# Side-chain swaps in a minibinder against a DksA C4-type domain-containing protein

The target is a DksA C4-type domain-containing protein from Methylophaga.

Target sequence: MKKSLESQIYLQCPLIFRNKNAGLHVNLMQFGFDCGEGWFEILENLFLNIEAYSRQLLEQGRSIDKLPSAAQVKEKWGTLCVYIDNTDEHIETLIQAAGGRSCVTCEICGNPGKIIIESYYRVRCGICRNL

Starting binder sequence: RRHELAEEVHDRVQEVYAEHEDEYKAGNLSPEAKAQLAEIMQILLDLADEYGVSDEIRGQFADLSSQAFLRNAAIMDVDDIERMLETLAQQ

Predicted structure:
């Protein structure tokens, strides 16, 4: 995804992306969001919710080292995949909901779409079908 | 070949994760799990050397705990492993 779009989410979510520059031996966030820009709003909503949740955990006494931390964001088999260190059931529920939205959202433009299974999985609207 | 070694790292890490998931989640990997991860780490280090990854960066991988290595490797597919090594070799 474009660096400028990724940076909008990084700036809004400093807790969950606090380790994004830690190197490829620690996490894969140096690869950025390895998916199409059509899922930007899905990702923005997901990470704003996790960031707000992480602030609550911090206020409740959770140490910074135990807060949720982004490890990888990618498309795999037509689905948005998000991996978070120090995850829990609440965060995984949010991730599953975002994954479900991605399956009906065109990865290119963000309009309603469906999974297309030809030689591989992708999610496209009718206009972006051949992209 | 490089691709076959990356597949071996991936497949063996997935097997260790599946067999020892409860130990991993508890943060207390058994000596058996640690021994298996050490063997897989050596394969990864040899593969990194073939890609041209520097001694310094290979040292950073070698210093990872079994817990940290399993977490990092378990989320990667084969393409992630190869892309990571290609990227690191350019540094």
């Amino acid at each position: 995804m474009k660096k400028s779009l990724e940076s909008q989410i990084y700036l809004q979510c400093p807790l969950i992306f606090r380790n994004k520059n830690a190197g490829l031996h620690v996490n894969l966030m140096q690869f950025g969001f390895d998916c199409g820009e059509g899922w930007f709003e899905i990702l923005e909503n997901l990470f704003l919710n996790i960031e707000a949740y992480s602030r609550q955990l911090l206020e409740q006494g959770r140490s910074i080292d135990k807060l949720p931390s982004a490890a990888q964001v990618k498309e795999k088999w037509g689905t948005l995949c998000v991996y978070i260190d120090n995850t829990d059931e609440h965060i995984e529920t949010l991730i599953q909901a975002a994954g479900g939205r991605s399956c009906v959202t065109c990865e290119i433009c963000g309009n309603p779409g469906k999974i297309i299974i030809e030689s591989y999985y992708r999610v496209r609207c009718g206009i972006c079908r051949n992209l | 070949r490089r691709h076959e070694l990356a597949e071996e790292v991936h497949d063996r890490v997935q097997e260790v994760y599946a067999e020892h998931e409860d130990e991993y989640k508890a943060g207390n990997l058994s000596p058996e799990a640690k021994a298996q991860l050490a063997e897989i780490m050596q394969i990864l280090l040899d593969l990194a050397d073939e890609y041209g990854v520097s001694d310094e960066i290979r040292g950073q991988f070698a210093d990872l705990s079994s817990q940290a290595f399993l977490r990092n490797a378990a989320i990667m597919d084969v393409d992630d492993i190869e892309r990571m090594l290609e990227t690191l070799a350019q540094q």

All structures and changes in binding described here are computed predictions, not laboratory measurements.

## Trial 1: tyrosines in place of Asn72 and Met76

Introduced into the binder, tyrosines in place of Asn72 and Met76 give a predicted affinity that is roughly conserved. Asn72, in the binder's fourth helix, hydrogen-bonds to the backbone of target His25 and rests against Val26. Tyr72 bonds to the backbone of target Leu24 instead and lies along Leu24, His25 and Val26. In the binder's next loop, Tyr76 keeps the methionine's contact with target Leu28 and also reaches Gln72.

Elsewhere, binder Met84 gains contact with target Leu28, while binder Arg71 and Ile75 lose their packing against target Asp85 and Ala71, respectively. Gains and losses may simply cancel. The starting design remains the running best.

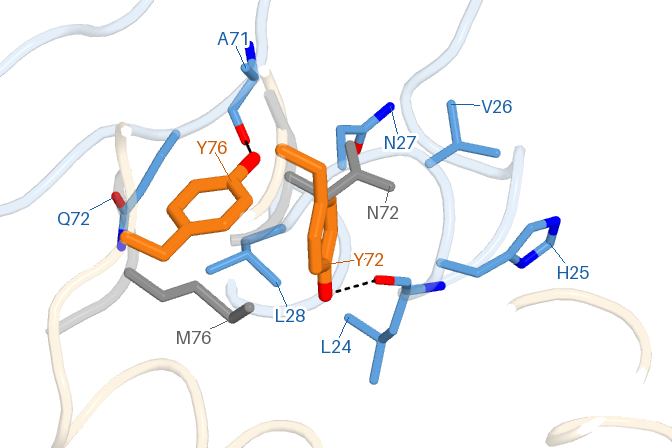
Tyrosines in place of Asn72 and Met76 near target Leu24 to Leu28, Ala71 and Gln72, with old side chains gray, new ones orange and target residues blue. The close-ups each come from a single predicted structure, whose polar contacts are dashed; only those that persist from model to model count as bonds in the text.

## Trial 2: leucine in place of Ile75

On the matter of leucine in place of Ile75, predicted binding suffers badly. Ile75, in the binder's fourth helix, sits against the target's strand residues Ala71 and Tyr83, and its backbone hydrogen-bonds to Lys74. The variant has no reliable bound arrangement. Leucine is as large and as hydrophobic as isoleucine but branches farther from the backbone, which suggests that this site is sensitive to shape. Ile75 stays.

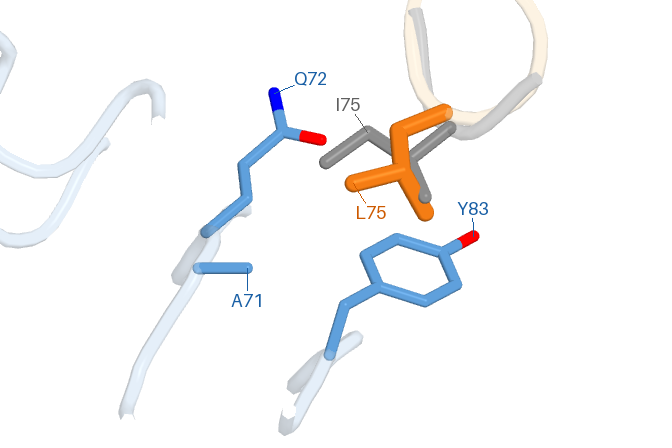
Leucine in place of Ile75, beside target Ala71, Gln72 and Tyr83.

## Trial 3: proline in place of Met84

If this binder is edited to carry proline in place of Met84, it is expected to bind the target far less strongly. Met84 lies in the fifth helix and covers target Leu24 together with binder Thr87 and Leu88. With proline, no convincing complex emerges. Proline lacks both methionine's reach and the amide hydrogen that a helix uses, so it may disturb the helix as well as the contact. The swap is dropped.

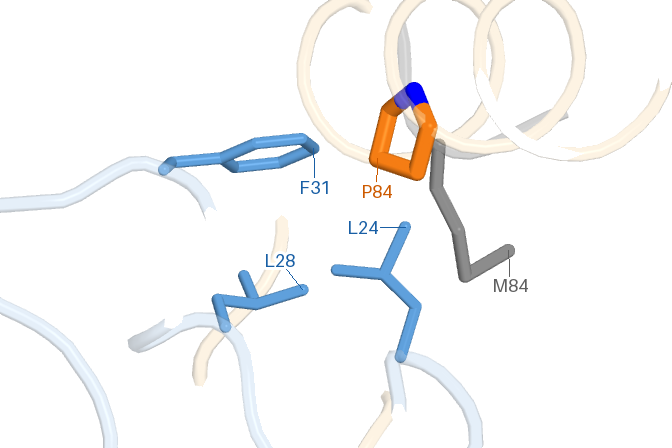
Proline in place of Met84, laid onto the earlier design's pose, with target Leu24, Leu28 and Phe31.

## Trial 4: asparagine in place of Leu64, tyrosine in place of Arg83

Consider asparagine in place of Leu64 together with tyrosine in place of Arg83. Relative to the running best, the computed affinity is greatly lowered. Leu64, in a binder loop, only grazes target His25. Arg83, in the fifth helix, leans on target Phe31 and forms a salt bridge with Asp34.

The variant's placement is too uncertain to show new contacts. Tyrosine cannot supply the positive charge, and asparagine makes a hydrophobic position polar; either could be responsible. Neither is kept.

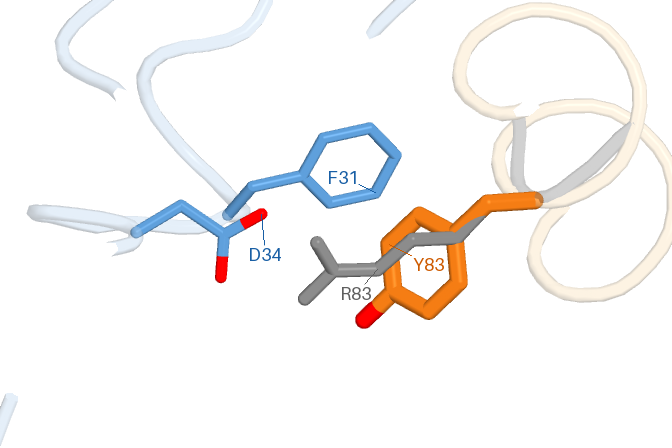
Tyrosine in place of Arg83, laid onto the earlier design's pose, with target Phe31 and Asp34.

## Trial 5: isoleucine in place of Arg83

With isoleucine in place of Arg83, the binder's modelled hold on the target loosens sharply, and no dependable pose remains. This swap isolates position 83. Arginine offers a hydrocarbon stem suited to target Phe31 and a charged tip for Asp34, whereas isoleucine is short and uncharged. Like the tyrosine result, this fits a need for the salt bridge that hydrophobic bulk cannot meet. Arg83 stays.

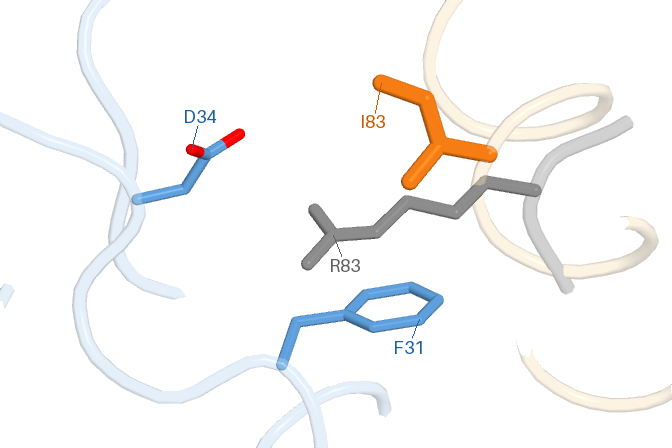
Isoleucine in place of Arg83, near target Phe31 and Asp34.

## Trial 6: valine in place of Ile75, glycine in place of Met84

Introduced together, valine in place of Ile75 and glycine in place of Met84 give a predicted affinity that is severely compromised. The variant cannot be placed with confidence. Valine keeps isoleucine's branching but offers one carbon less to target Ala71 and Tyr83. Glycine removes the side chain that meets target Leu24 and tends to destabilize helices. Both plausibly thin the hydrophobic interface, though their effects cannot be separated. The running best stands.

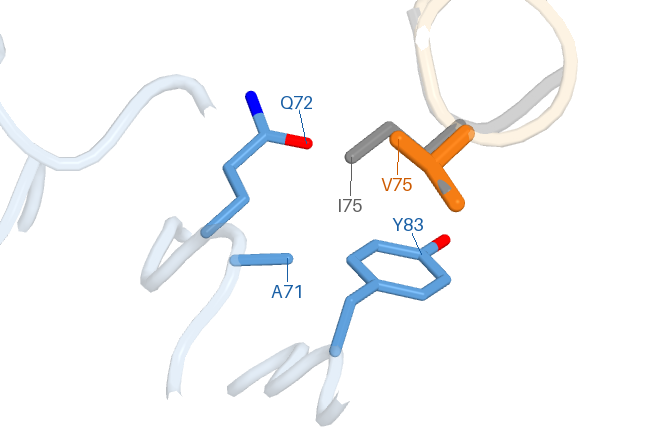
Valine in place of Ile75, with target Ala71, Gln72 and Tyr83.

## Trial 7: phenylalanine in place of Leu64, valine in place of Leu88

On the matter of phenylalanine in place of Leu64 and valine in place of Leu88, computed binding suffers heavily, leaving no trustworthy complex. Leu88, in the binder's fifth helix, contacts target Leu24; valine is shorter and less at home in a helix. Phenylalanine puts a rigid ring into the loop where Leu64 just brushes target His25. Lost packing, crowding or both might explain the result. The pair is discarded.

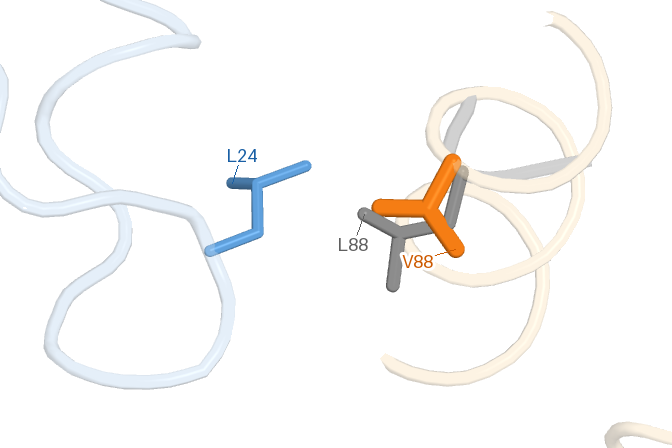
Valine in place of Leu88, laid onto the earlier design's pose, beside target Leu24.

## Trial 8: serine in place of Asp80, valine in place of Gln91

If the binder carries serine in place of Asp80 and valine in place of Gln91, it is predicted to bind much less strongly. Asp80, in the fifth helix, touches target Leu28, hydrogen-bonds to Gln72 and forms a salt bridge with Lys74. Gln91, the binder's last residue, hardly meets target Gln30.

The variant's binding geometry is unresolved. Losing the aspartate's charge seems the likelier cause, but this paired trial cannot establish it. Both original residues stay.

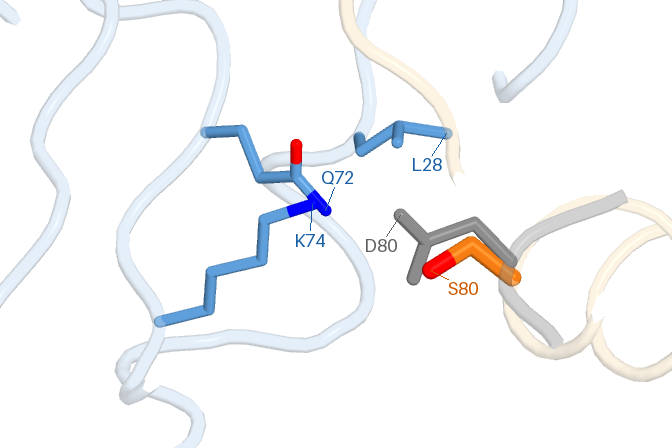
Serine in place of Asp80, laid onto the earlier design's pose, with target Leu28, Gln72 and Lys74.

## Trial 9: leucine in place of Met76

Consider leucine in place of Met76. The expected affinity falls far below that of the running best, and the binder finds no well-defined position on the target. Met76 reaches from its loop to target Leu28, a partner that ought to suit leucine too. Size alone is an unlikely explanation, since the larger tyrosine was accommodated in trial 1, albeit alongside another swap. Leucine's branched shape may fit poorly, but the contacts do not settle this. Met76 stays.

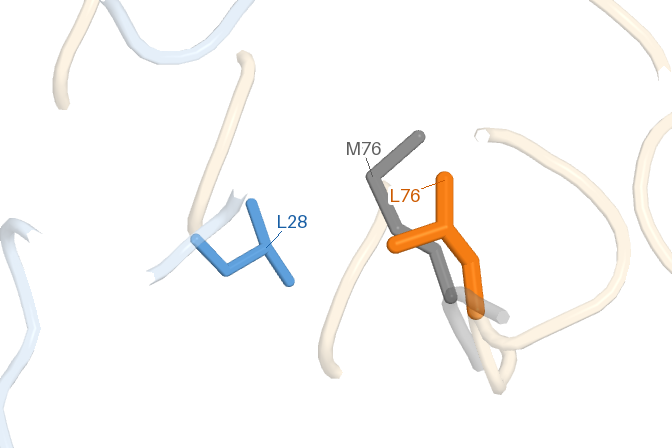
Leucine in place of Met76, next to target Leu28.

## Trial 10: aspartate in place of Gln60, phenylalanine in place of Leu64

With aspartate in place of Gln60 and phenylalanine in place of Leu64, the predicted hold loosens drastically. Gln60, in the binder's third helix, lies against target His25, which Leu64 only skims. No credible pose shows what the replacements do. Aspartate shortens the side chain and adds a negative charge, but Phe64 also featured in the loss in trial 7, so the blame cannot be fixed on aspartate. Neither swap is carried forward.

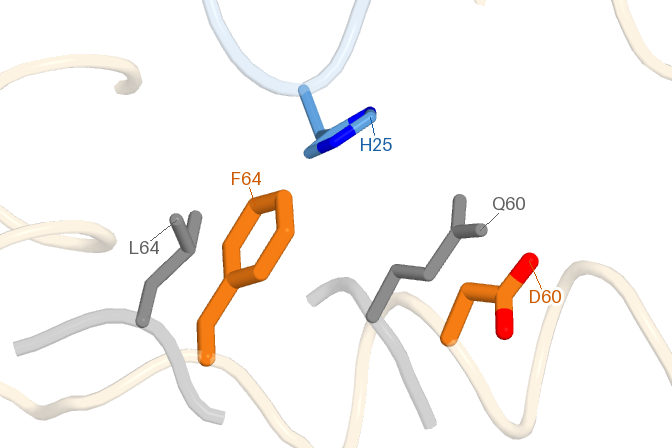
Aspartate in place of Gln60 and phenylalanine in place of Leu64, around target His25.

## Trial 11: isoleucine in place of Glu8, lysine in place of Gln60

Introduced into the binder, isoleucine in place of Glu8 and lysine in place of Gln60 give a computed affinity that is improved. Position 8, in the first helix, has no lasting contact with the target before or after. Lys60 rests against target His25, as glutamine did.

The contacts therefore do not explain the gain. Lysine's long stem may suit the histidine ring, or the pair may help indirectly by making the binder less negative. Both swaps enter the new running best, with the credit undivided.

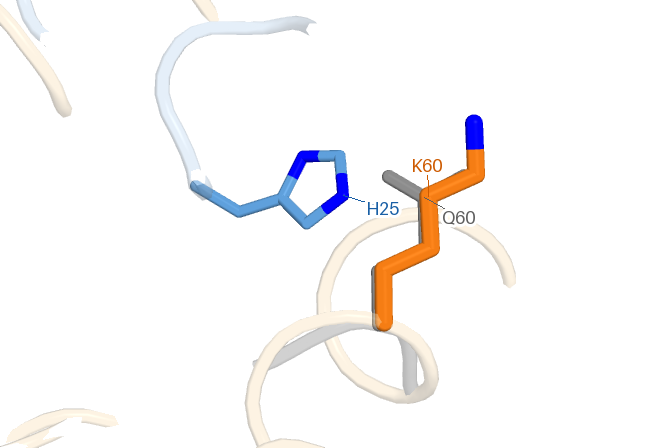
Lysine in place of Gln60, beside target His25.

## Trial 12: methionine in place of Ile75, glutamate in place of Arg83

On the matter of methionine in place of Ile75 and glutamate in place of Arg83, modelled binding suffers greatly, and the complex is no longer well defined. Methionine presents a flexible, unbranched chain to target Ala71 and Tyr83. Glutamate brings a negative charge toward target Asp34, which could turn attraction into repulsion. Both positions have already proved sensitive to single swaps, so either change might suffice. The running best is unchanged.

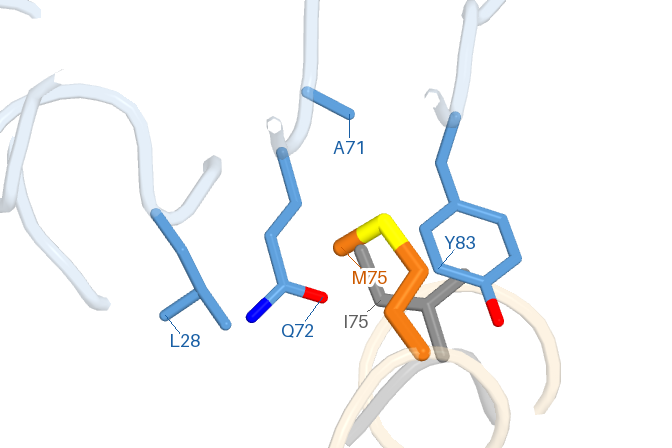
Methionine in place of Ile75, with target Leu28, Ala71, Gln72 and Tyr83.

## Trial 13: glutamine in place of Lys60, phenylalanine in place of Leu64

If the running best is given glutamine in place of Lys60 and phenylalanine in place of Leu64, it is expected to bind far less strongly. Both positions lie near target His25, and the variant has no reliable pose.

Glutamine merely restores a residue with which the starting design docked. Phe64, by contrast, has now accompanied a large loss with three different partner swaps. Suspicion falls on the ring, perhaps because it disturbs the binder's loop, though it is not tested alone. Lys60 and Leu64 stay.

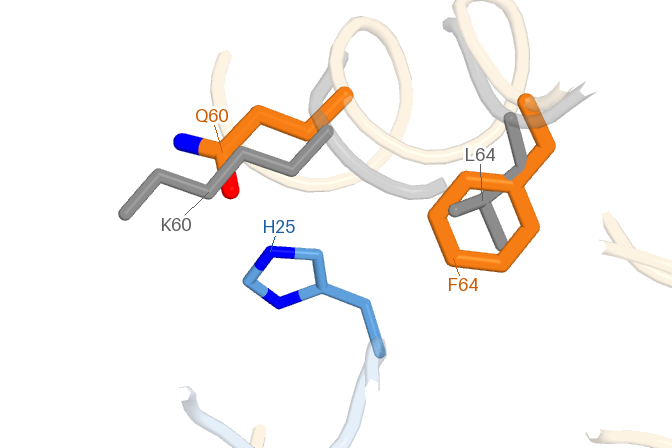
Glutamine in place of Lys60 and phenylalanine in place of Leu64, near target His25.

## Trial 14: leucine in place of Asn72

Consider leucine in place of Asn72. Relative to the running best, the predicted affinity is greatly raised. Here Asn72 hydrogen-bonds to the backbone of target His25 and Val26 and touches Val26. Leucine gives up those bonds and nestles against target His25, Asn27 and Leu28, while binder Ile75 also gains contact with Leu28.

The likely benefit is a more continuous hydrophobic patch around target Leu28. Hydrogen bonds can be worth less than they appear, since they replace bonds to water. Tyr72, in the neutral pair of trial 1, lay toward Leu24 and did not reach Leu28. Leu72 joins the running best.

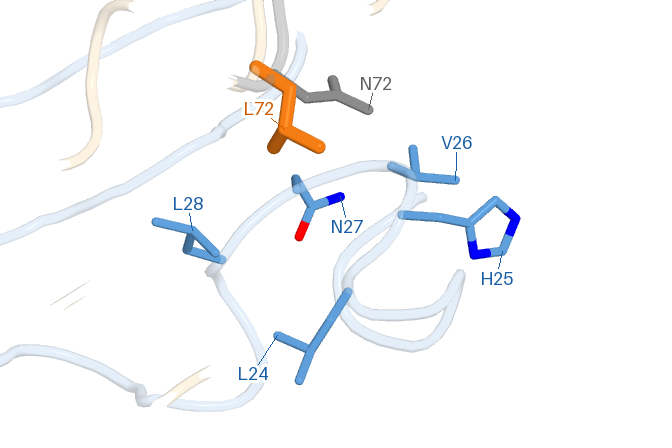
Leucine in place of Asn72, along target Leu24, His25, Val26, Asn27 and Leu28.

## Trial 15: serine in place of Asp80

With serine in place of Asp80 as the only swap, the computed hold loosens sharply. Serine keeps the hydrogen bond to target Gln72 but loses the contact with Leu28 and the salt bridge to Lys74. The backbone hydrogen bond from binder Ile75 to target Lys74 disappears too.

Aspartate thus appears to secure its neighborhood in a way that a small neutral hydroxyl cannot. This also suggests that serine alone could account for trial 8. Asp80 stays.

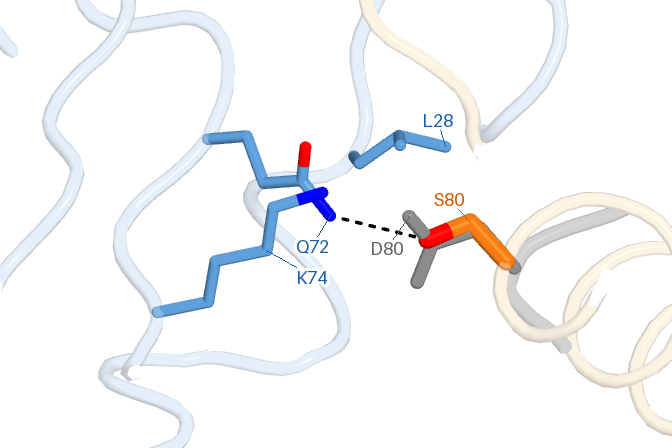
Serine in place of Asp80, with target Leu28, Gln72 and Lys74.

## Trial 16: arginine in place of Lys60

Introduced into the binder, arginine in place of Lys60 gives a predicted affinity that is essentially conserved. Arginine lies against target His25 just as lysine does. Both are long and positively charged, and the site seems indifferent to which tip it receives. The running best keeps Lys60.

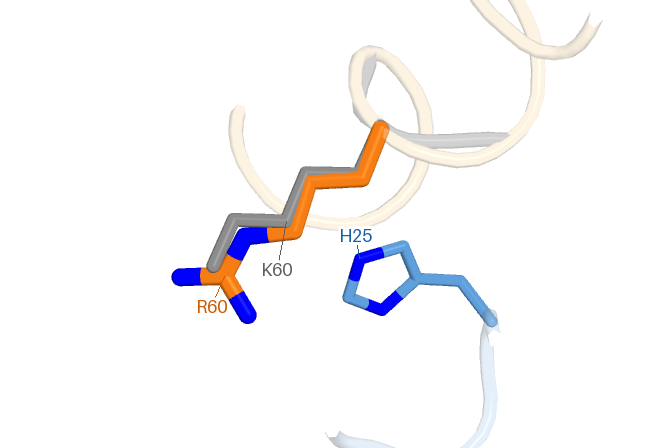
Arginine in place of Lys60 beside target His25, with the old binder laid onto the new pose.

## Trial 17: arginine in place of Met41

On the matter of arginine in place of Met41, modelled binding is largely unaffected. Neither side chain makes a persistent contact with the target from this position in the binder's second helix, which probably explains why so large a chemical change matters so little. Met41 is retained.

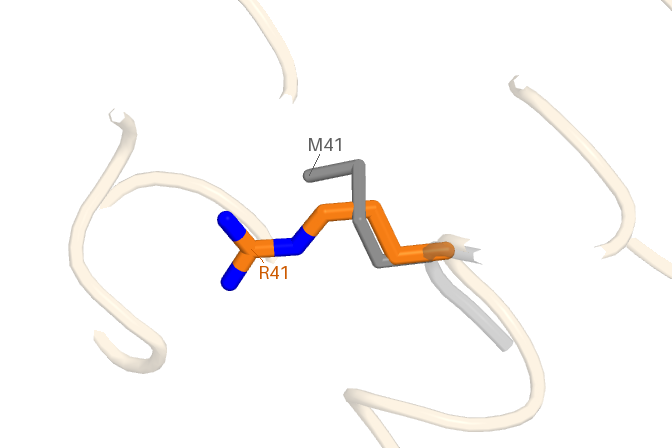
Arginine in place of Met41, with no target residue close enough to be drawn.

## What the target asks of a binder

The best design overall comes from trial 14 and carries isoleucine in place of Glu8, lysine in place of Gln60 and leucine in place of Asn72. Its interface is confidently modelled, and its predicted binding is far better than that of the starting design.

Final binder sequence: RRHELAEIVHDRVQEVYAEHEDEYKAGNLSPEAKAQLAEIMQILLDLADEYGVSDEIRGKFADLSSQAFLRLAAIMDVDDIERMLETLAQQ

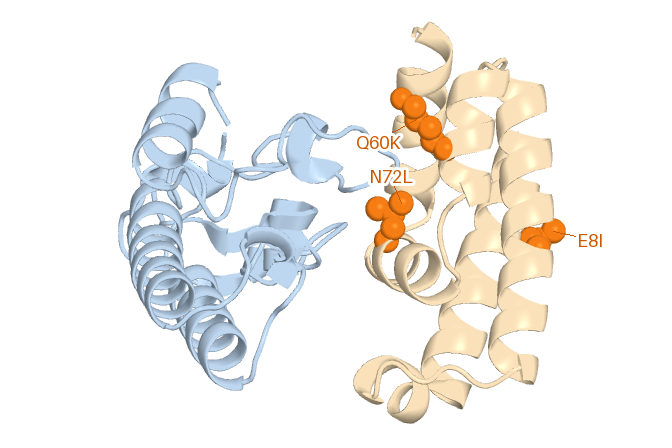
The whole final complex, with the target pale blue, the binder pale orange and the side chains that differ from the start as orange spheres.

The predictions favor a closely fitted hydrophobic center around target Leu28, formed by binder Leu72, Ile75 and Met76, with Ile75 also meeting target Ala71 and Tyr83. Leucine at 72 is the clearest single gain. Binder Met84, Thr87 and Leu88 cover target Leu24, although the evidence there comes only from proline and from paired swaps.

Around this center they favor complementary charges: binder Asp80 for target Lys74, and binder Arg83 for target Asp34, with its side chain also resting on Phe31. Binder Asp77 pairs with target Lys74 and binder Arg71 with target Asp85, but neither was varied. Against target His25, lysine or arginine serves at binder position 60, beside the untested Phe61.

The predictions disfavor removing the charge at binder position 80 or 83, placing proline in the fifth helix and, less certainly, replacing Leu64. They also warn against swaps that look conservative: leucine is favored at position 72, yet predicted to be very costly at 75 and 76.